Editing a nanobody against holo-[acyl-carrier-protein] synthase

The target, holo-[acyl-carrier-protein] synthase from Paenibacillaceae: MIIGIGTDLVEIARMRKMLAGSTAARFLERILTPQERELAEQRRGRLAEFAAGRFAAKEAIVKAIGCGIGKQIGFQDVEVLPDPLGKPVCRVAEAALERAGLNGSNHRIHISITHTDSMAAAYAIVEQL

The starting binder, a 124-residue nanobody: QVQLVESGGGLVQAGGSLRLSCAASGRTSFIISMGWFRQAPGKEREFVAAISLFSTSTYYADSVKGRFTISRDNAKNTVYLQMNSLKPEDTAVYYCAASEGFPSSMRSGENLYWGQGTQVTVSS

Predicted complex (target, then binder):
């Protein structure tokens, strides 16, 4: 049963401007997990697109979880990495799920990320098993 | 640090409209979201609205949804709160807030930068 849906759009130019500045490394450390930053290193030529996609995905996931608004889920609580086929897969820290009234054994989160030349878009669905 | 300066408060009759502005300055490069809270006399500060500075995400308290609209102008580092169909219950000091986290997390009131506040008074 679907219990939540989230969507988000991020301007790639806004992300590119942030990443061109002197605080880019600290910003990436704030919004990406260590494994996501390792993946970002492999995509230096498309860093703004990558970061915008991950940002949009994390906002979409948090929006889809939405129930119990006021409980914090931070950037480091959400991780989006490719599976063996290259499909982006979401993992949310168990403690963060519990703060939102969810758990990994009863709930599944599905995501999709896409880009245009100017926007990164993400969708998230929370499914109760 | 981060400085937030509100403007646009005042006295308005019920059913009227008012637009608040909040200009951010200082170390704004780490600010991910901004929003508005309000505090009526004798009450706790409560969440009103939040907006992402990077995405299209917006959030509203149920009491203002459909009447208030939050928006932003990134070129001016400014967020706005358009308040329509004002009620006496909306009378409060309105505070601008900024966060290094998601706008959905602002509702908690934790780890926020705060402005000085601007008074909104809605008369019957």

The target's site is mostly helical, with a hydrophobic stretch formed by Met18, Phe27, Phe55, Val62 and Phe75. Around it lie a strand running from Asp8 to Glu11 and the charged Arg14, Arg30, Lys58, Glu59 and Lys63. Numbering is sequential along each chain and follows no antibody scheme.

All structures here are models, and every binding outcome is predicted from them rather than measured. Each variant is built on, and compared with, the best design so far, which we call the template.

We begin with R27T/S55T/S57Y, and the predicted verdict is a large loss. In CDR1, Thr27 removes a positive charge near the target's Arg26. In CDR2, however, both serines give up hydrogen bonds to the target's Asp8, and position 57 also loses those to Glu59 and Lys63. Their replacements merely pack, and the backbone bond between binder Thr56 and target Leu9 disappears, suggesting that extra bulk unseats the loop.

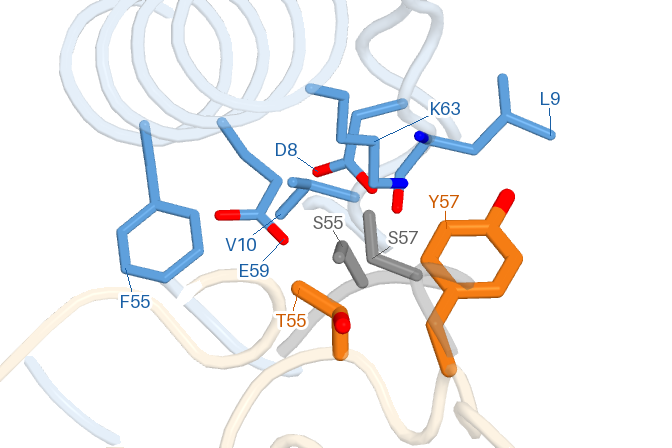
S55T/S57Y near target Asp8, Val10, Glu59 and Lys63, with old side chains gray, new ones orange and target residues blue. Here and below, any dashes link polar atoms that lie close in one sampled model; a bond that most other predictions lack is treated as absent in the text.

If the template is edited by F54G/S108T, it is expected to bind far less strongly. Phe54 in CDR2 rests against the target's Arg14, Met18, Phe27 and Phe55, whereas glycine only grazes Val10 and Arg14. Position 108 in CDR3 is peripheral either way, so the missing ring is the likelier cause.

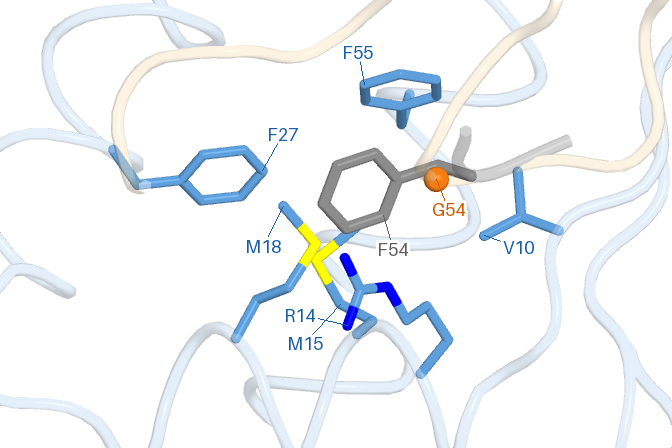
F54G among target Arg14, Met18, Phe27 and Phe55.

With F54D/Y59Q introduced, predicted affinity falls sharply. The model cannot place this variant reliably, so its contacts are unknown. A carboxylate presumably suits the hydrophobic patch poorly, and CDR2 also loses the tyrosine that lay against target Lys63.

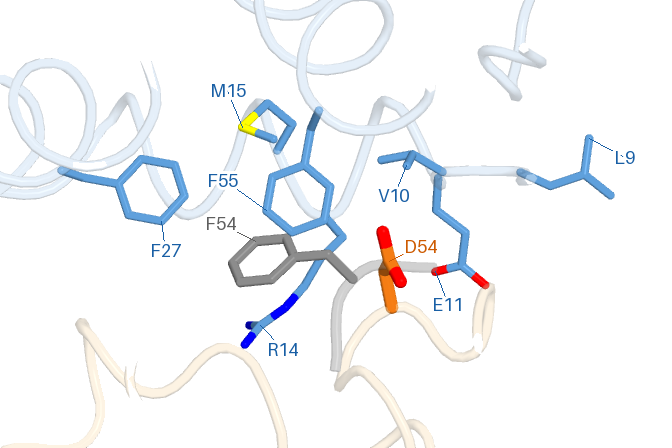
F54D laid onto the template's pose, near target Arg14, Phe27 and Phe55.

Through T56V/R107M, the binder's modelled affinity rises. Val56 keeps threonine's backbone bond and packing with target Leu9, while offering it a more hydrophobic neighbour. In CDR3, Arg107 had no stable partner, and methionine brushes the target's Cys67 and Ile69. Either edit could be responsible, and both enter the template.

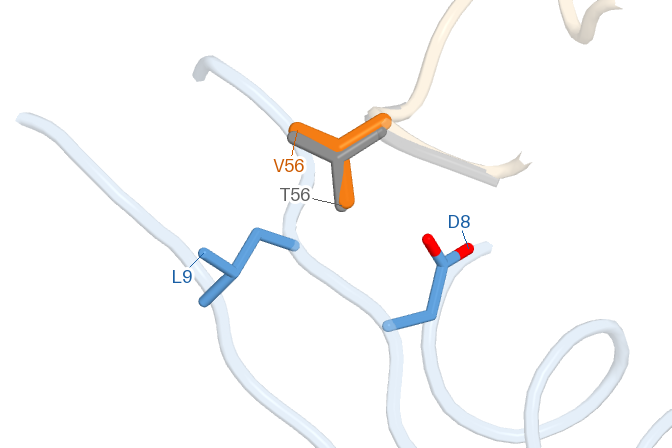
T56V beside target Asp8 and Leu9.

For R27K/L53E/S57D, the computed verdict is a large loss. No dependable pose emerges. In the template, the binder's Leu53 backbone bonds to target Arg14, and its Ser57 to target Asp8 and Lys63. An aspartate at 57 would plausibly be repelled by the target's Asp8 and Glu59, while Lys27 retains the positive charge that sat near target Arg26.

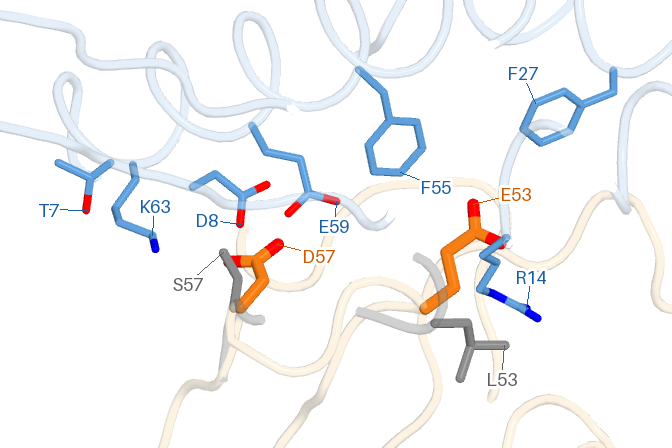
L53E/S57D laid onto the template's pose, near target Asp8, Arg14, Glu59 and Lys63.

Edited by S29D/V56T/F102M, the binder is predicted to bind about as strongly. Asp29 in CDR1 turns packing against target Thr23 into a hydrogen bond, and Thr56 holds target Leu9 as valine did. In CDR3, Met102 keeps phenylalanine's contacts with the target's Lys58, Glu59, Val62 and Phe75, though not Gly74. The template stays.

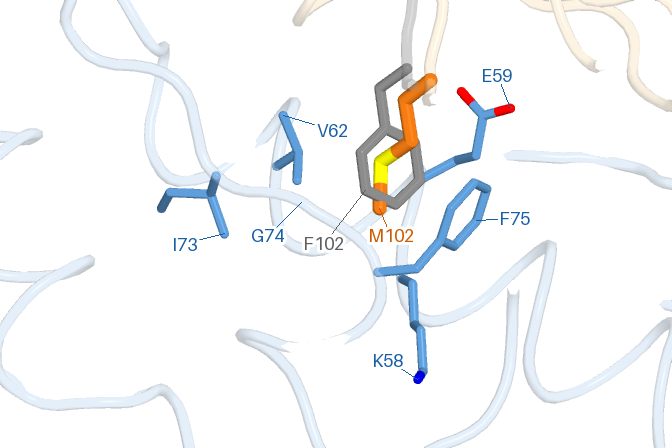
F102M among target Lys58, Glu59, Val62 and Phe75.

With F54Y/S57W/F102W in place, computed affinity falls. Tyr54 loses touch with target Met18, and Trp57 trades hydrogen bonds for packing against the target's Glu59, Val62 and Lys63. Trp102 adds a bond to the backbone of target Ile73, but the larger rings, taken together, seem to fit less well.

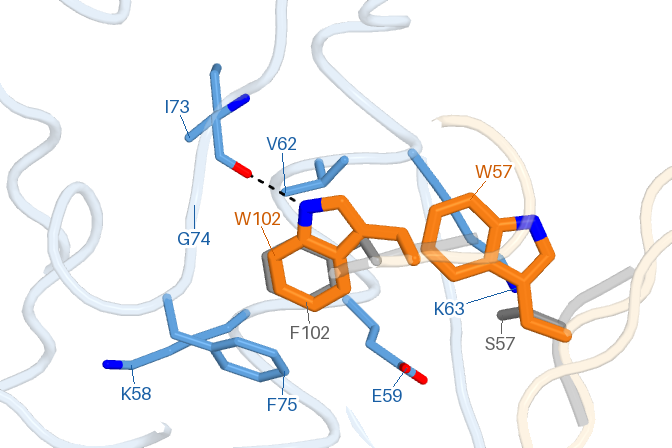
S57W/F102W near target Glu59, Val62, Lys63 and Ile73.

Through F54V/S55P/S105A, expected affinity drops steeply. There is no trustworthy pose to read. The edits remove the binder's Phe54 ring, the Ser55 hydroxyl that bonded to target Asp8, and the serine at 105 that lay against target Gln72. Proline may also distort CDR2.

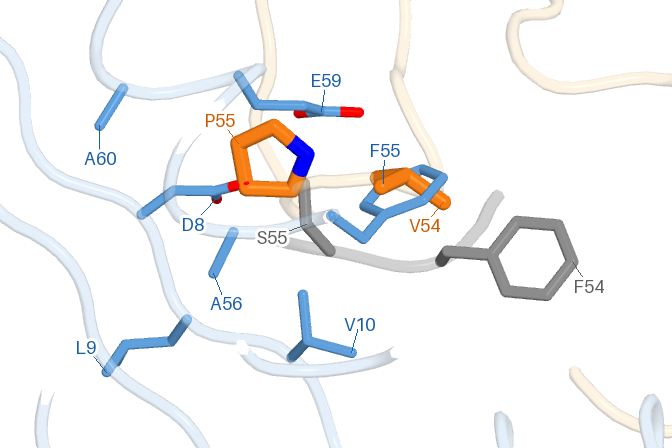
F54V/S55P laid onto the template's pose, near target Asp8, Val10 and Phe55.

Next is S29D/S57A/F102M, and the predicted verdict is a gain. Ala57 gives up serine's side-chain bonds but sits against target Glu59 and bonds to Asp8 through its backbone, while binder Ser55 now reaches target Phe55. Met102 preserves phenylalanine's contacts, and Asp29 only skims target Met18 and Thr23. S29D/F102M was neutral alongside V56T, which points to alanine without isolating it. All three edits are carried forward.

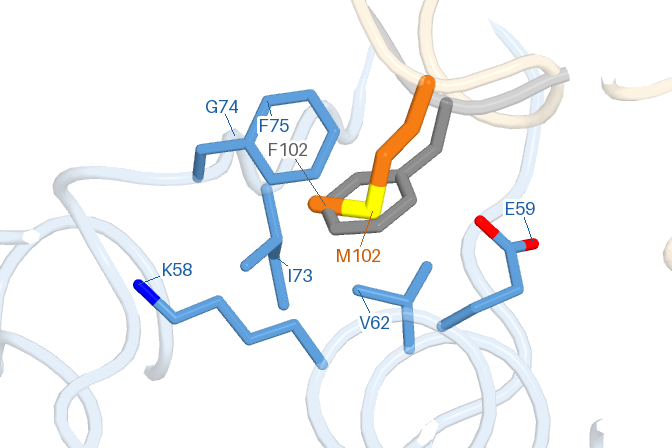
F102M among target Lys58, Val62, Gly74 and Phe75.

If we apply V56T/P103A, the binder is expected to bind about as well. The Thr56 hydroxyl adds hydrogen bonds to target Asp8 and the Leu9 backbone, while Ala103 in CDR3 loses most of proline's contact with target Glu59. The effects may cancel or both be small, and the template is unchanged.

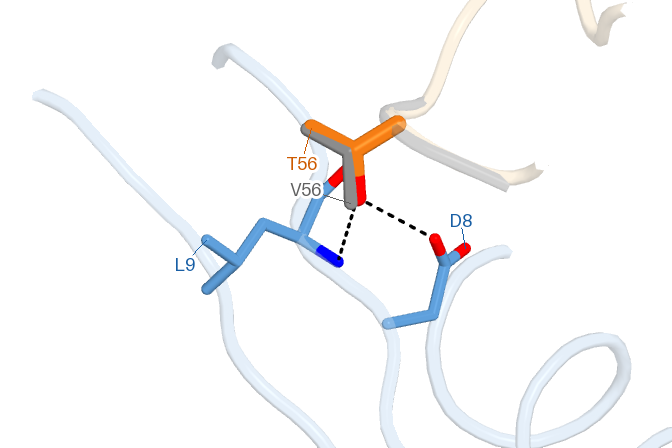
V56T beside target Asp8 and Leu9.

With F30S/E100D/E110K introduced, modelled affinity rises. The template's Glu100 in CDR3 only leans on target Arg30, whereas the shorter aspartate also forms a salt bridge. Ser30 in CDR1 loses a backbone bond to that arginine, and Lys110 loses glutamate's faint contact with target Gln72. The bridge is a plausible explanation, though untested alone. All three edits join the template.

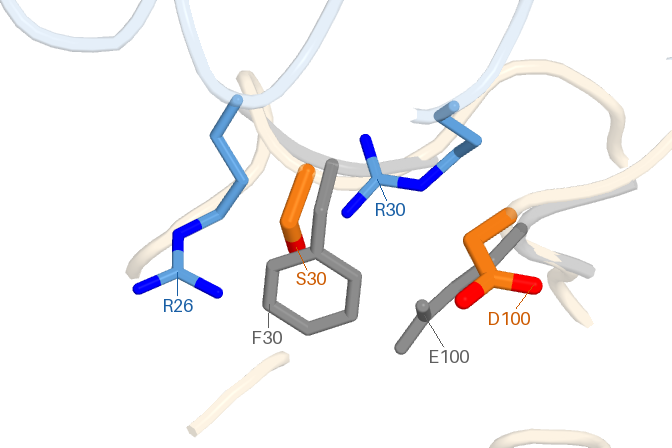
F30S/E100D near target Arg26 and Arg30.

Through D100E/M102F/K110P, predicted affinity falls a long way. The contacts do not explain it: Glu100 keeps the bridge to target Arg30, Phe102 adds contact with target Glu59 and Gly74, and position 110 has no lasting partner either way. Proline may restrict the shape of CDR3.

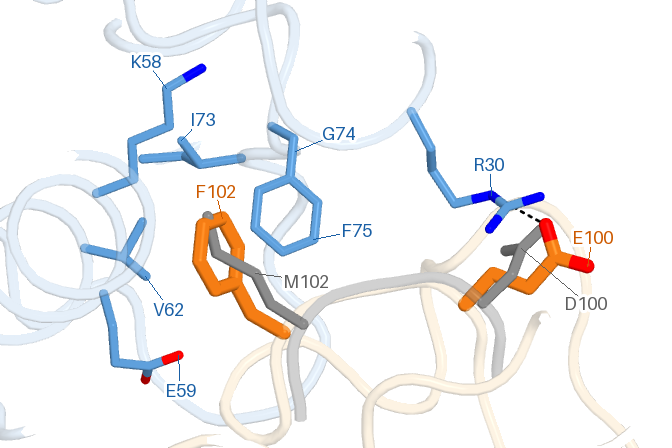
D100E/M102F near target Arg30, Lys58, Val62 and Phe75.

For S30I/Y59R/D100L, the computed verdict is a loss. Ile30 regains a backbone bond to target Arg30, but Leu100 cannot pair with its charge. Arg59 loses tyrosine's hydrogen bond to target Glu59 and its packing against Lys63, scarcely reaching Val62 and Cys67 instead. Either sacrifice could account for the result.

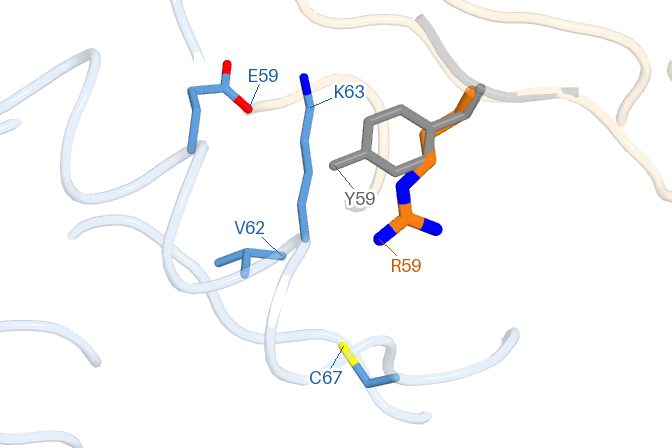
Y59R near target Glu59, Val62, Lys63 and Cys67.

Edited by S30G/L53Y/Y59W, the binder is predicted to bind less strongly. Gly30, like serine, hardly meets target Arg30, while Tyr53 gains hydrogen bonds and packing with target Arg14. Trp59 lies against the target's Val62 and Lys63 but loses the bond to Glu59. That loss, or a more flexible CDR1, may outweigh the new contacts.

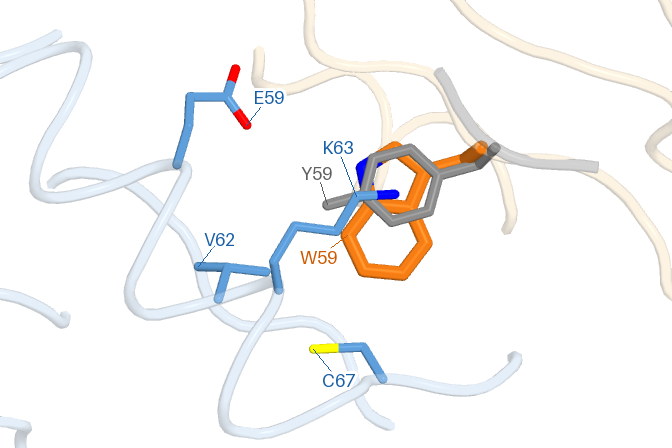
Y59W near target Glu59, Val62 and Lys63.

With S52T/D100V in place, expected affinity falls sharply. Thr52 in CDR2 remains a marginal contact near target Phe55, and Val100 touches target Arg30 without a salt bridge. Contacts also shift in all three binder loops, including loss of the bond from Asp29 to target Thr23, so the branched side chains may alter how the binder sits.

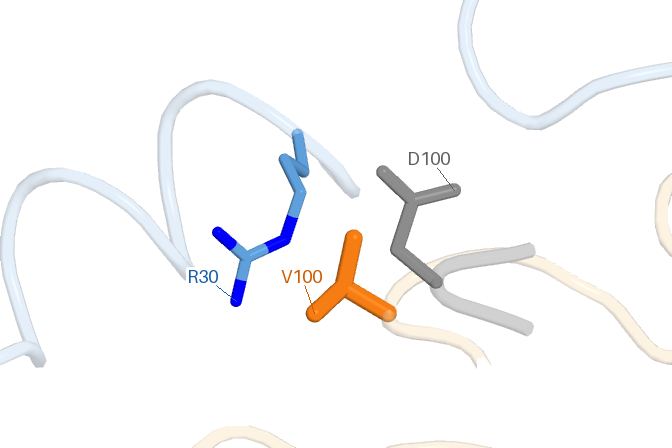
D100V beside target Arg30.

Through V56S/A57S/Y59L, computed affinity declines. The serines add hydrogen bonds to the target's Asp8, Leu9, Glu59 and Lys63, but valine's packing against Leu9 is gone, and Leu59 keeps none of tyrosine's contacts. Buried hydroxyls must shed water, so their bonds may not repay the lost packing.

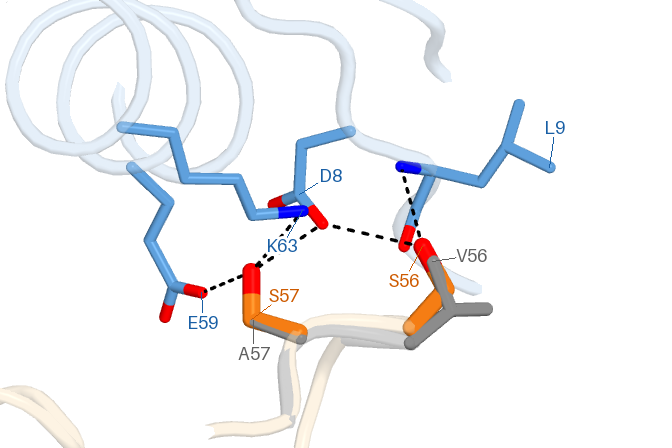
V56S/A57S near target Asp8, Leu9, Glu59 and Lys63.

For S52M/V56A, the predicted verdict is a large loss. The model settles on no reliable pose. Binder Ser52 lies just within reach of target Phe55, where methionine may be too long, and Ala56 has less surface than valine to offer target Leu9.

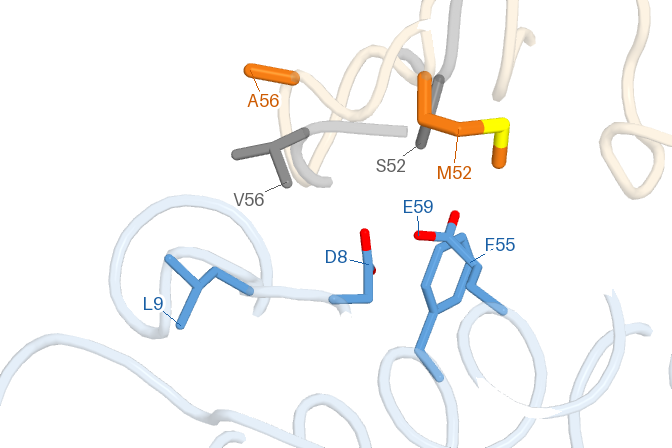
S52M/V56A laid onto the template's pose, near target Asp8, Leu9, Phe55 and Glu59.

The best design overall carries S29D/F30S/T56V/S57A/E100D/F102M/R107M/E110K and is predicted to bind far more strongly than the starting nanobody.

Its sequence: QVQLVESGGGLVQAGGSLRLSCAASGRTDSIISMGWFRQAPGKEREFVAAISLFSVATYYADSVKGRFTISRDNAKNTVYLQMNSLKPEDTAVYYCAASDGMPSSMMSGKNLYWGQGTQVTVSS

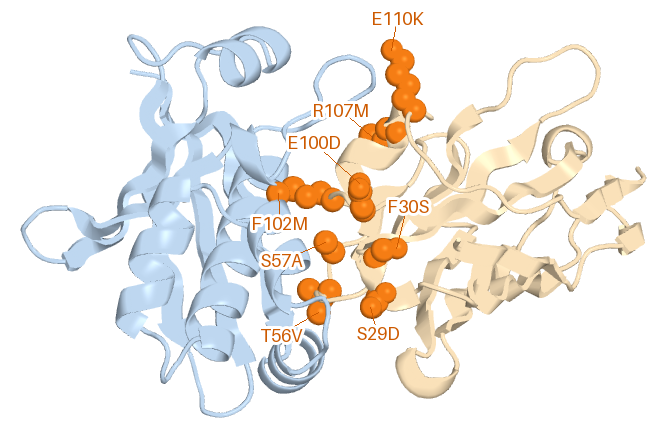
The whole final complex, with the target pale blue, the binder pale orange and side chains that differ from the start as orange spheres.

Against this target, the predictions favor a hydrophobic core with polar contacts at its edges. Binder Phe54 covers the target's Arg14, Met18, Phe27 and Phe55, alongside the binder's unedited Ile32. Binder position 102 meets target Lys58, Val62 and Phe75, where methionine or phenylalanine can serve. Along the target's Asp8 and Leu9, the favored CDR2 is compact, with serine at 55, valine or perhaps threonine at 56 pairing backbone to backbone, and alanine at 57. At the edges, the models favor binder Tyr59 against target Glu59 and Lys63, and an acid at binder position 100, aspartate in the best design, facing target Arg30.

They disfavor variants that replace the binder's Phe54 or Tyr59, enlarge 52, 55 or 57, add acids to CDR2, or remove the charge at 100. These edits always came with others, so each preference is an inference. Extra hydrogen bonds or contacts do not by themselves signal better predicted binding.